Engineer: The binder covers one helix of an acylphosphatase and the edge of a neighbouring strand. The enzyme is from Spirochaetota, and the design is a 75-residue helical minibinder.

Target sequence: MPGSDEPRETAFLALVRGRVQGVGFRYEARSFARALGIRGWIMNLSDGGVETFAEGPQPAILRYQAWLRQGPPGAKVESVDITERAPKGTHTTFTIE

Starting binder: SMSMKERLKKIPSMSFEEALKEMKKLLKENPKELKKGLKEIKKAVKNGEISENSAEYLLILAGVAVDELKAEEEQ

Modelled complex:
Amino acid sequence: MPGSDEPRETAFLALVRGRVQGVGFRYEARSFARALGIRGWIMNLSDGGVETFAEGPQPAILRYQAWLRQGPPGAKVESVDITERAPKGTHTTFTIE
Amino acid sequence: SMSMKERLKKIPSMSFEEALKEMKKLLKENPKELKKGLKEIKKAVKNGEISENSAEYLLILAGVAVDELKAEEEQ
Repeated sequence: MPGSDEPRETAFLALVRGRVQGVGFRYEARSFARALGIRGWIMNLSDGGVETFAEGPQPAILRYQAWLRQGPPGAKVESVDITERAPKGTHTTFTIE
Repeated sequence: SMSMKERLKKIPSMSFEEALKEMKKLLKENPKELKKGLKEIKKAVKNGEISENSAEYLLILAGVAVDELKAEEEQ
């Protein structure tokens, strides 16, 4: 049987809480996501958190979800609330908003 | 030598790539001991020894490691 040449696309929205602003979180997330072919965005929230939407191949998305719980050096992630979403298919890259 | 619980508790302080590599190594060496260690980590949350987020990280990272090792075996 031909293999799965096209891994299933998945997507999610996440709210990241903790000491996560001013520590390079968004810049490292973009680098991580782009290296894995993940598209979407990440932004600081006015309440001190970070919000991110990501879509891409399921293996890459699982890696990104894991990374979000760690963050870059200097971050202290206290929680990550993940909500599954349908892939939009409209993002061509990963951006900081 | 370090217990599995102690080995797991060090993983959140590693870089992501080192953490994933270590989790894959633990899974290959002794999957039953790893499973027991992850249960001990969940108890350690209740004792305040590790945060809920770090415990969740370890569980998700173990799942990533399982999936990736399976994919490698199919290549």

How is each candidate judged?

Analyst: Against the reference, meaning the best design so far, on which its mutations are made. All structures and binding effects here are computed, with nothing measured experimentally.

Engineer: Take binder Met14 to Glu with Tyr57 to Phe. Met14, in a loop, makes a backbone hydrogen bond to target Gln70. Tyr57, in helix 4, rests against target Ala66, Arg69 and Gln70.

Analyst: Predicted affinity is much lower. Phe57 keeps those contacts, but Glu14 only grazes the target, and binder Ser13 takes over the bond to Gln70. The loop may tolerate a charge poorly, though neither mutation is isolated.

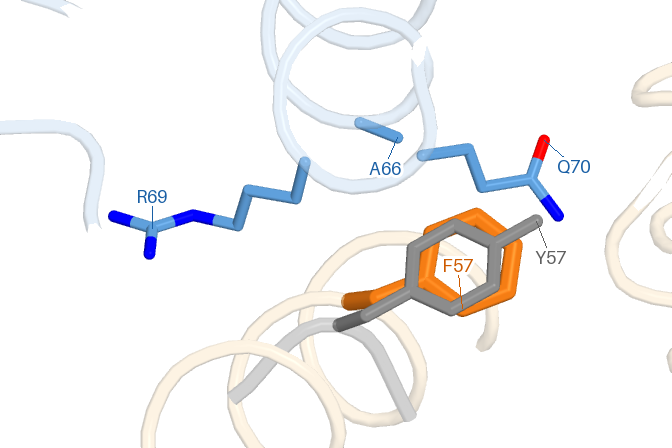
Binder Tyr57 to Phe, with the old side chain gray, the new one orange, and target Ala66, Arg69 and Gln70 blue. Dashes in these pictures mark polar contacts in a single prediction; some don't hold up in repeat predictions, and the text doesn't count them.

Engineer: What about Leu20 to Gln with Ile60 to Glu? Leu20, in helix 2, brushes target Arg63, while Ile60, in helix 4, lies against target Ala66 and Arg69.

Analyst: The predicted effect is strongly negative, with no reliable binding pose. Burying a carboxylate against a small nonpolar side chain is probably costly.

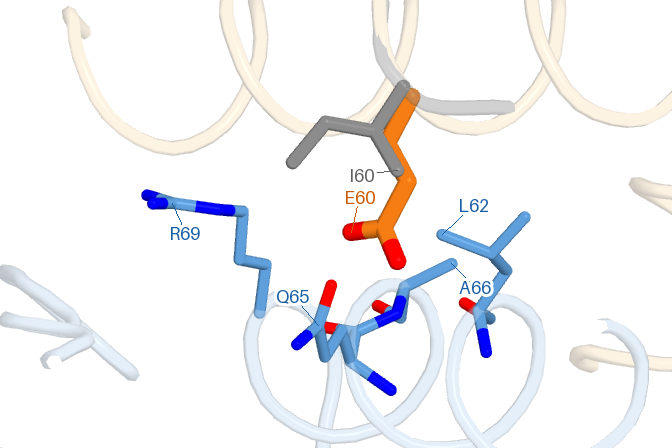
Ile60 to Glu, overlaid on the reference pose, with target Leu62, Gln65, Ala66 and Arg69.

Engineer: And Phe16 to Ser alone? This helix 2 ring contacts target Phe32, Arg63, Ala66 and Trp67, and its backbone hydrogen-bonds to target Gln70.

Analyst: That candidate is expected to be a far weaker binder, and it cannot be placed with confidence. Serine is presumably too small and polar to cover this partly aromatic patch.

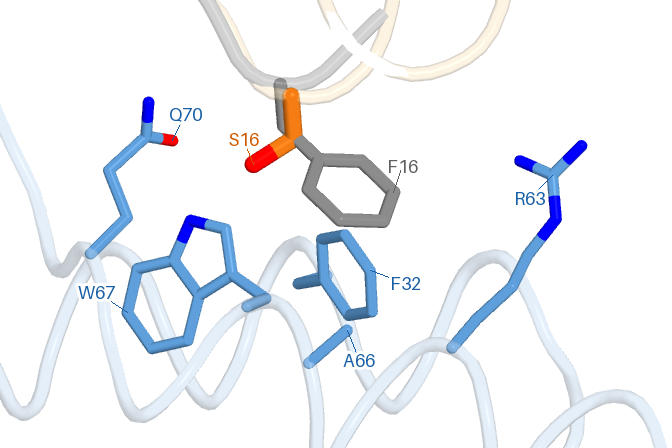
Phe16 to Ser, overlaid on the reference pose, with target Phe32, Arg63, Ala66 and Trp67.

Engineer: Suppose we pair Phe16 to Tyr, at that same patch, with Glu56 to Phe. Glu56, in helix 4, leans on target Arg69.

Analyst: The modelled interface deteriorates sharply, leaving the pose uncertain. The added hydroxyl may not fit, or removing an acid beside the arginine may hurt.

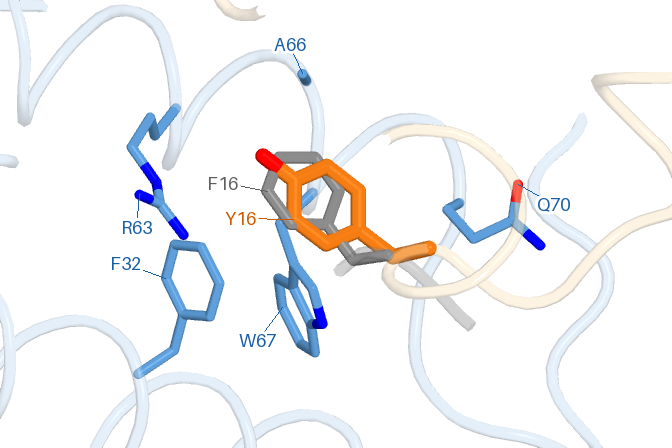
Phe16 to Tyr among target Phe32, Arg63, Ala66 and Trp67.

Engineer: How about Tyr57 to Phe with Glu68 to Asp? Tyr57 covers target Ala66, Arg69 and Gln70, and Glu68, further along helix 4, forms a salt bridge with target Arg63.

Analyst: Predicted affinity is higher, and this becomes the reference. Both positions keep their partners. Binder Pro12 gains a backbone hydrogen bond to target Gln70, and binder Ile60 trades target Arg69 for Leu62. Target Arg63 loses both its salt bridge to binder Glu17 and its like-charge neighbour, binder Lys24. The shorter acid may seat the helix better. Since Phe57 is tolerated here, Glu14 looks the likelier cause of the earlier drop.

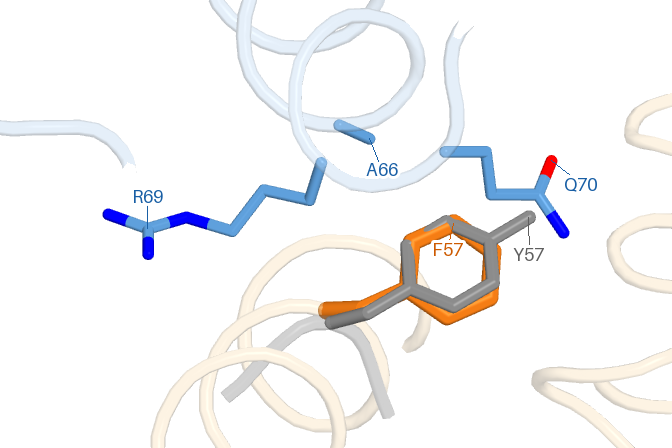
Tyr57 to Phe beside target Ala66, Arg69 and Gln70.

Engineer: Consider Pro12 to Ser with Asn53 to Tyr. Pro12, in helix 1, has that bond to Gln70. Asn53, in helix 4, hydrogen-bonds to the target backbone at Arg69 and Val77 and to the Arg69 side chain, and touches target Glu78.

Analyst: Predicted affinity is far lower, and no dependable pose emerges. A bulky ring probably cannot reproduce the compact amide's hydrogen bonds, although losing proline may contribute.

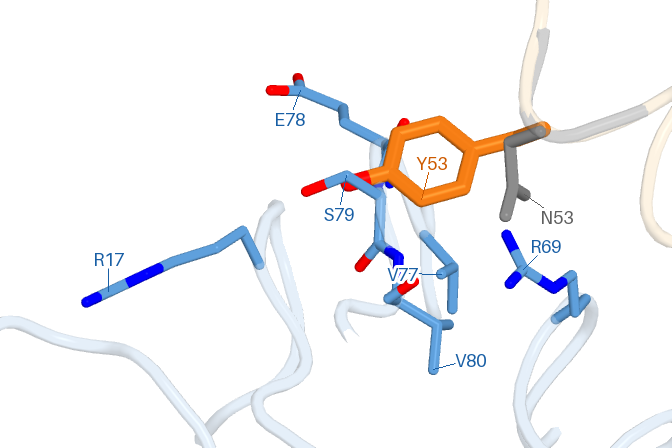
Asn53 to Tyr, overlaid on the reference pose, with target Arg69, Val77 and Glu78.

Engineer: What of Phe57 to Thr with Asp67 to Glu? Phe57 sits on target Ala66, Arg69 and Gln70, while Asp67, also in helix 4, skims target Gln58, Pro59 and Leu62.

Analyst: The predicted effect is large and negative, with the binder's placement unresolved. Threonine likely fills too little of the space the ring leaves.

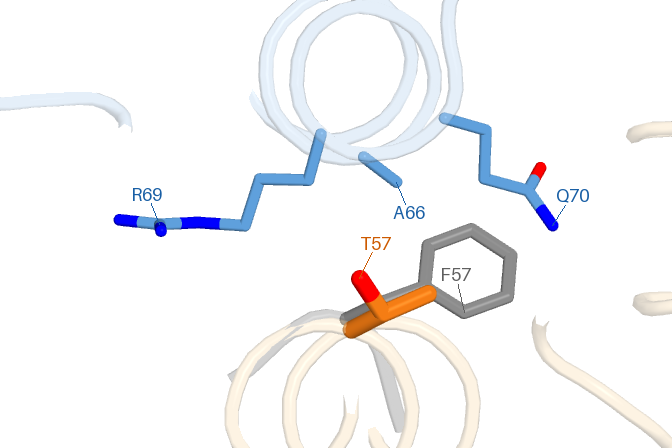
Phe57 to Thr beside target Ala66, Arg69 and Gln70.

Engineer: And Ile11 to Tyr in helix 1, with Ser15 to Gln in the loop? Both existing residues lightly touch target Gln70.

Analyst: This is expected to be a much weaker binder. Tyr11 still grazes Gln70, and Gln15 has no lasting contact. Binder Glu17 regains its salt bridge, but binder Phe16 loses target Phe32, Trp67 and its bond to Gln70. The mutations seem to act indirectly, by unseating that ring.

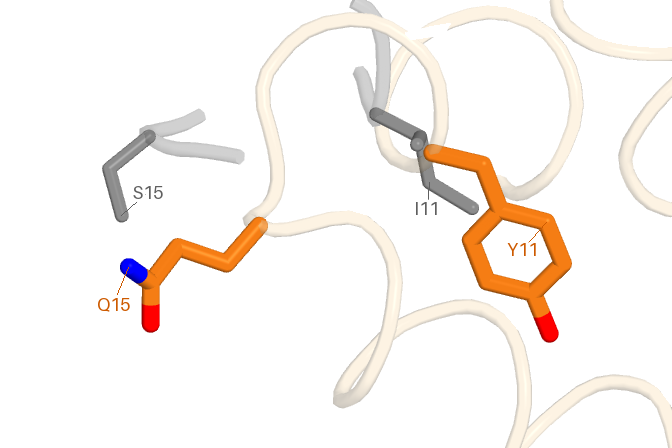
Ile11 to Tyr and Ser15 to Gln on the binder.

Engineer: Take Phe57 to Ile with Ile60 to Lys. The ring meets target Ala66, Arg69 and Gln70, and Ile60 meets target Leu62 and Ala66.

Analyst: The modelled interface deteriorates badly, without a credible pose. Plausibly the pair removes a broad packing surface while pushing charge onto a nonpolar spot.

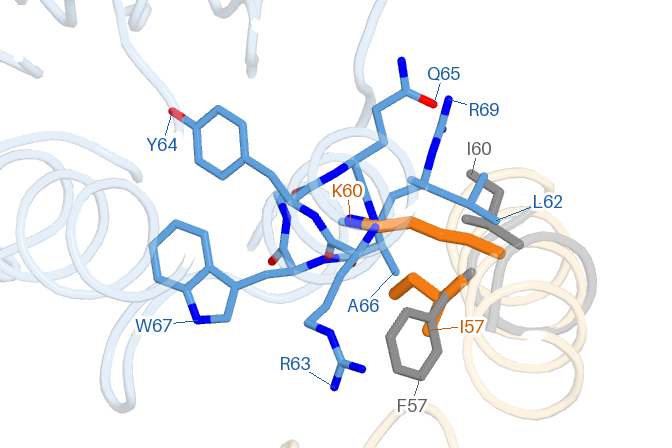
Phe57 to Ile and Ile60 to Lys, overlaid on the reference pose, with target Leu62, Ala66 and Arg69.

Engineer: What about Glu52 to Lys with Ile60 to Thr? Glu52, in helix 4, has no stable target contact, and Ile60 again starts against target Leu62 and Ala66.

Analyst: The predicted effect is positive, so both mutations join the reference. Thr60 keeps the same partners and Lys52 has none, so the contacts don't explain the gain. Threonine, branched like isoleucine and uncharged, may simply fit the space.

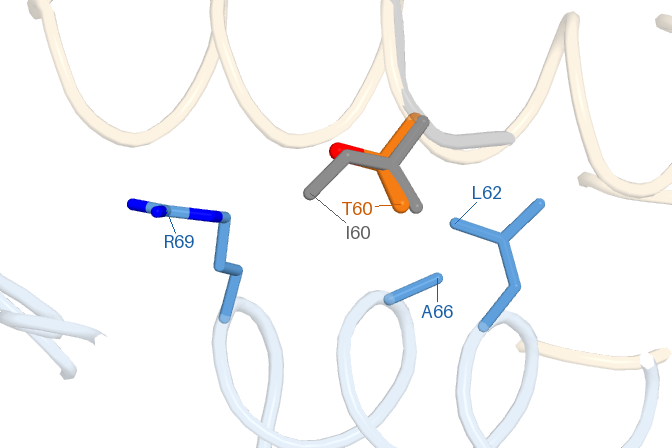
Ile60 to Thr with target Leu62, Ala66 and Arg69.

Engineer: And Phe57 to Leu alone, where the ring lies on target Ala66, Arg69 and Gln70?

Analyst: Predicted affinity is much lower, although leucine reaches the same residues. Nonpolar character alone seems insufficient, and a flat ring probably matches this surface more closely.

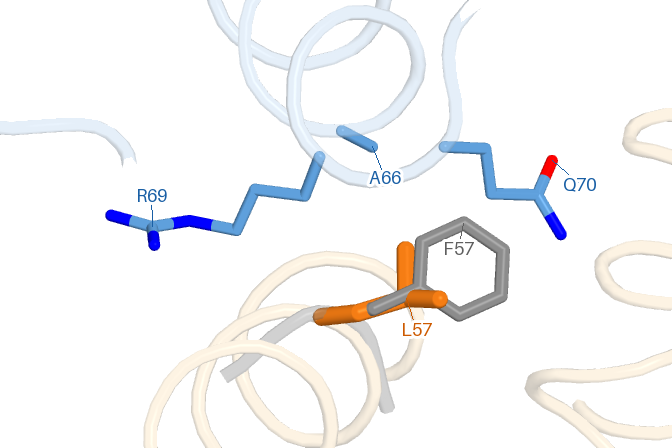
Phe57 to Leu beside target Ala66, Arg69 and Gln70.

Engineer: How does Asn53 to Trp with Asp67 to Tyr fare? Asn53 hydrogen-bonds to target Arg69 and Val77, and Asp67 skims target Gln58, Pro59 and Leu62.

Analyst: It is expected to be a far weaker binder, with no trustworthy pose. As with tyrosine at 53, losing the amide's bonds is the likely cause, though both cases include a second mutation.

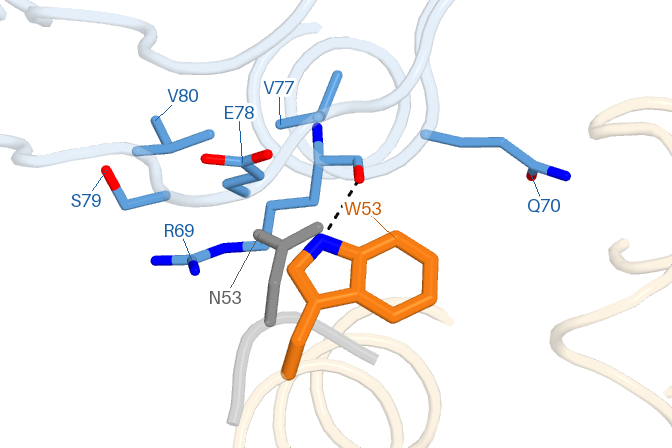
Asn53 to Trp near target Arg69, Val77 and Glu78.

Engineer: Suppose we make Asp68 to Glu, restoring the original partner in the salt bridge to target Arg63.

Analyst: The predicted effect is strongly negative. The bridge survives, but the binder shifts on the target. Side-chain length apparently matters, which suggests Asp68 contributes to the earlier gain alongside Phe57.

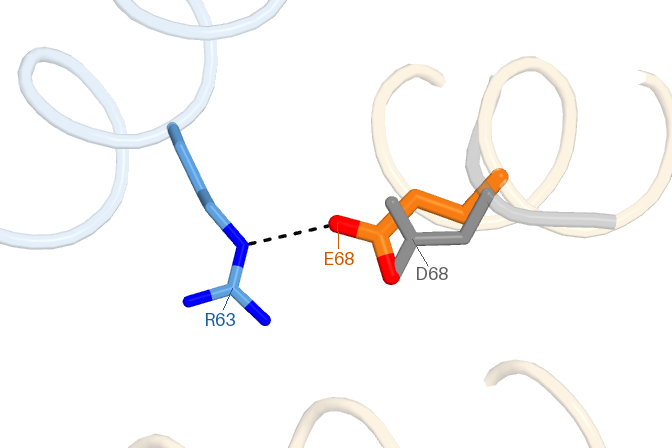
Asp68 to Glu with target Arg63.

Engineer: What about Phe16 to Ser with Thr60 to Ala? Phe16 occupies the patch around target Phe32 and Trp67, and Thr60 touches target Leu62 and Ala66.

Analyst: Predicted affinity is far lower, and the pose is undetermined. Ser16 alone does similar damage in the starting design, so this says little about Ala60.

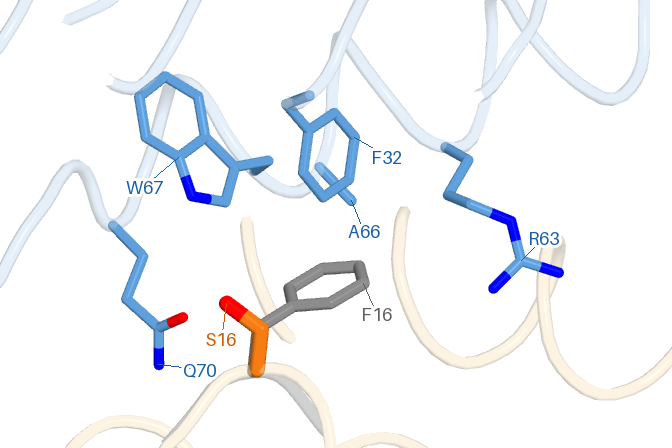
Phe16 to Ser, overlaid on the reference pose, with target Phe32, Arg63, Ala66 and Trp67.

Engineer: And Asp67 to Ile? The aspartate makes only glancing contact with target Gln58, Pro59 and Leu62.

Analyst: The modelled interface improves, and Ile67 enters the reference. It settles against target Pro59, whose nonpolar ring probably suits a hydrocarbon side chain better than a carboxylate.

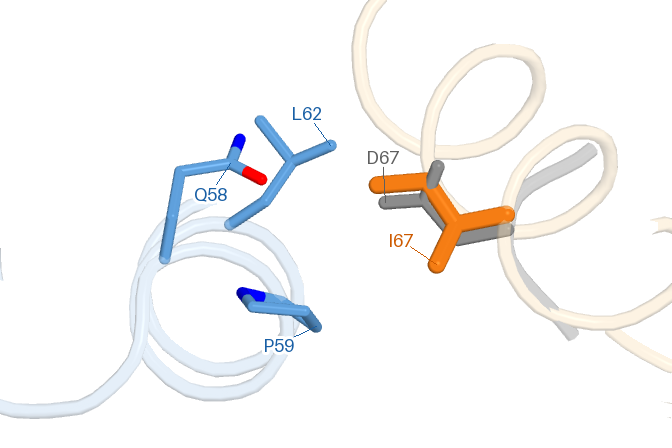
Asp67 to Ile with target Gln58, Pro59 and Leu62.

Engineer: Consider Ser15 to Asn with Gly63 to Lys. Ser15 brushes target Gln70, and binder Gly63, in helix 4, brushes target Leu62.

Analyst: Predicted affinity is about the same, so the reference stands. Both contacts stay marginal, while binder Thr60 loses a contact with target Gln65. These positions probably lie at the rim, with room to spare.

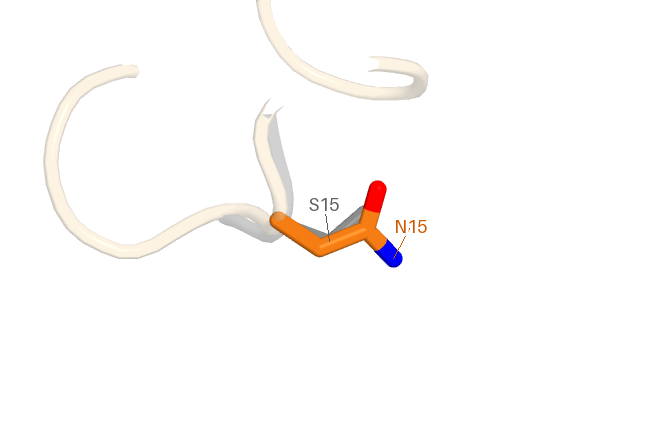
Ser15 to Asn on the binder.

Engineer: What of Phe16 to Ala with Leu20 to Val? Phe16 contacts target Phe32, Arg63, Ala66 and Trp67, and Leu20 just reaches that arginine.

Analyst: The modelled interface deteriorates severely, with no convincing placement. Alanine, like serine, presumably leaves the patch uncovered, though Val20 may add to the loss.

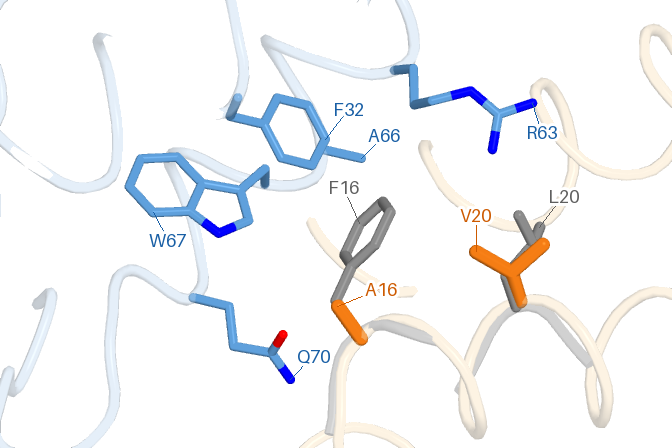
Phe16 to Ala and Leu20 to Val, overlaid on the reference pose, with target Phe32, Arg63 and Trp67.

Engineer: And Ala19 to Ser in helix 2, with Glu33 to Lys in helix 3? Neither existing residue consistently touches the target.

Analyst: The predicted effect is roughly neutral, and neither is kept. Ser19 adds a hydrogen bond to target Gln70, which may only replace one with water.

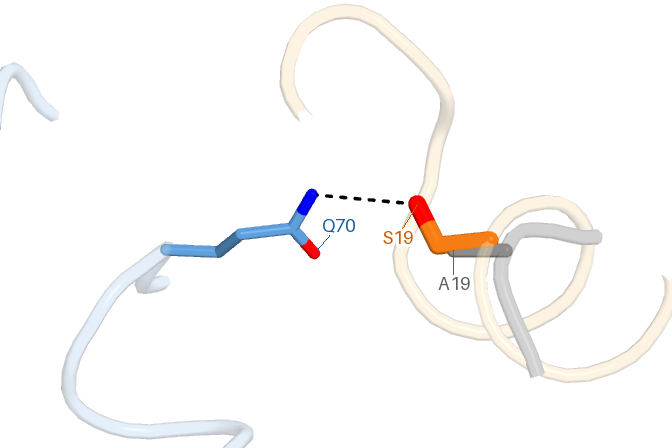
Ala19 to Ser with target Gln70.

Engineer: Which design comes out best overall?

Analyst: The one carrying Glu52 to Lys, Tyr57 to Phe, Ile60 to Thr, Asp67 to Ile and Glu68 to Asp. Its interface is confidently modelled, and its predicted affinity is much higher than the starting design's.

Its sequence is: SMSMKERLKKIPSMSFEEALKEMKKLLKENPKELKKGLKEIKKAVKNGEISKNSAEFLLTLAGVAVIDLKAEEEQ

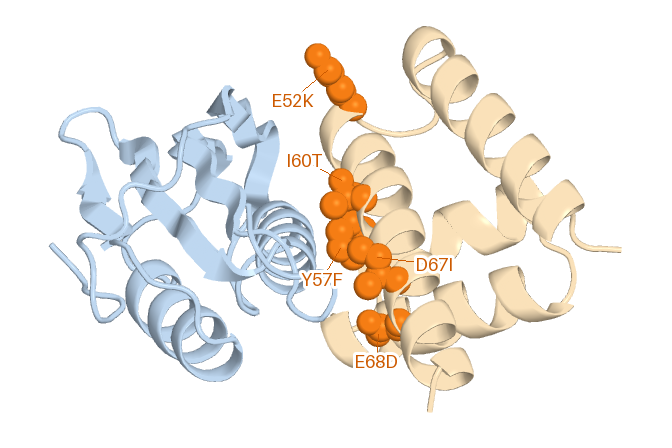
The whole final complex, with the target pale blue, the binder pale orange, and side chains that differ from the start as orange spheres.

Engineer: So what does this target want from a binder?

Analyst: The predictions favor phenylalanine at binder position 16, against target Phe32 and Trp67, and an aromatic ring at binder 57, over target Ala66, Arg69 and Gln70. They also appear to favor a compact amide at binder 53, bonding to the target backbone at Arg69 and Val77. The binder backbone at 12, 14 and 16 holds target Gln70, so mutations around that loop need care.

Further along helix 4, they favor a modest uncharged residue such as threonine at 60, a nonpolar one at 67 against target Pro59, and the short acid aspartate at 68 for target Arg63. Binder Glu56 and Val64 add packing, though neither is varied alone. They argue against replacing either ring with a smaller side chain or lengthening the acid at 68 and, from paired mutations only, against charge at 60 and bulky aromatics at 53.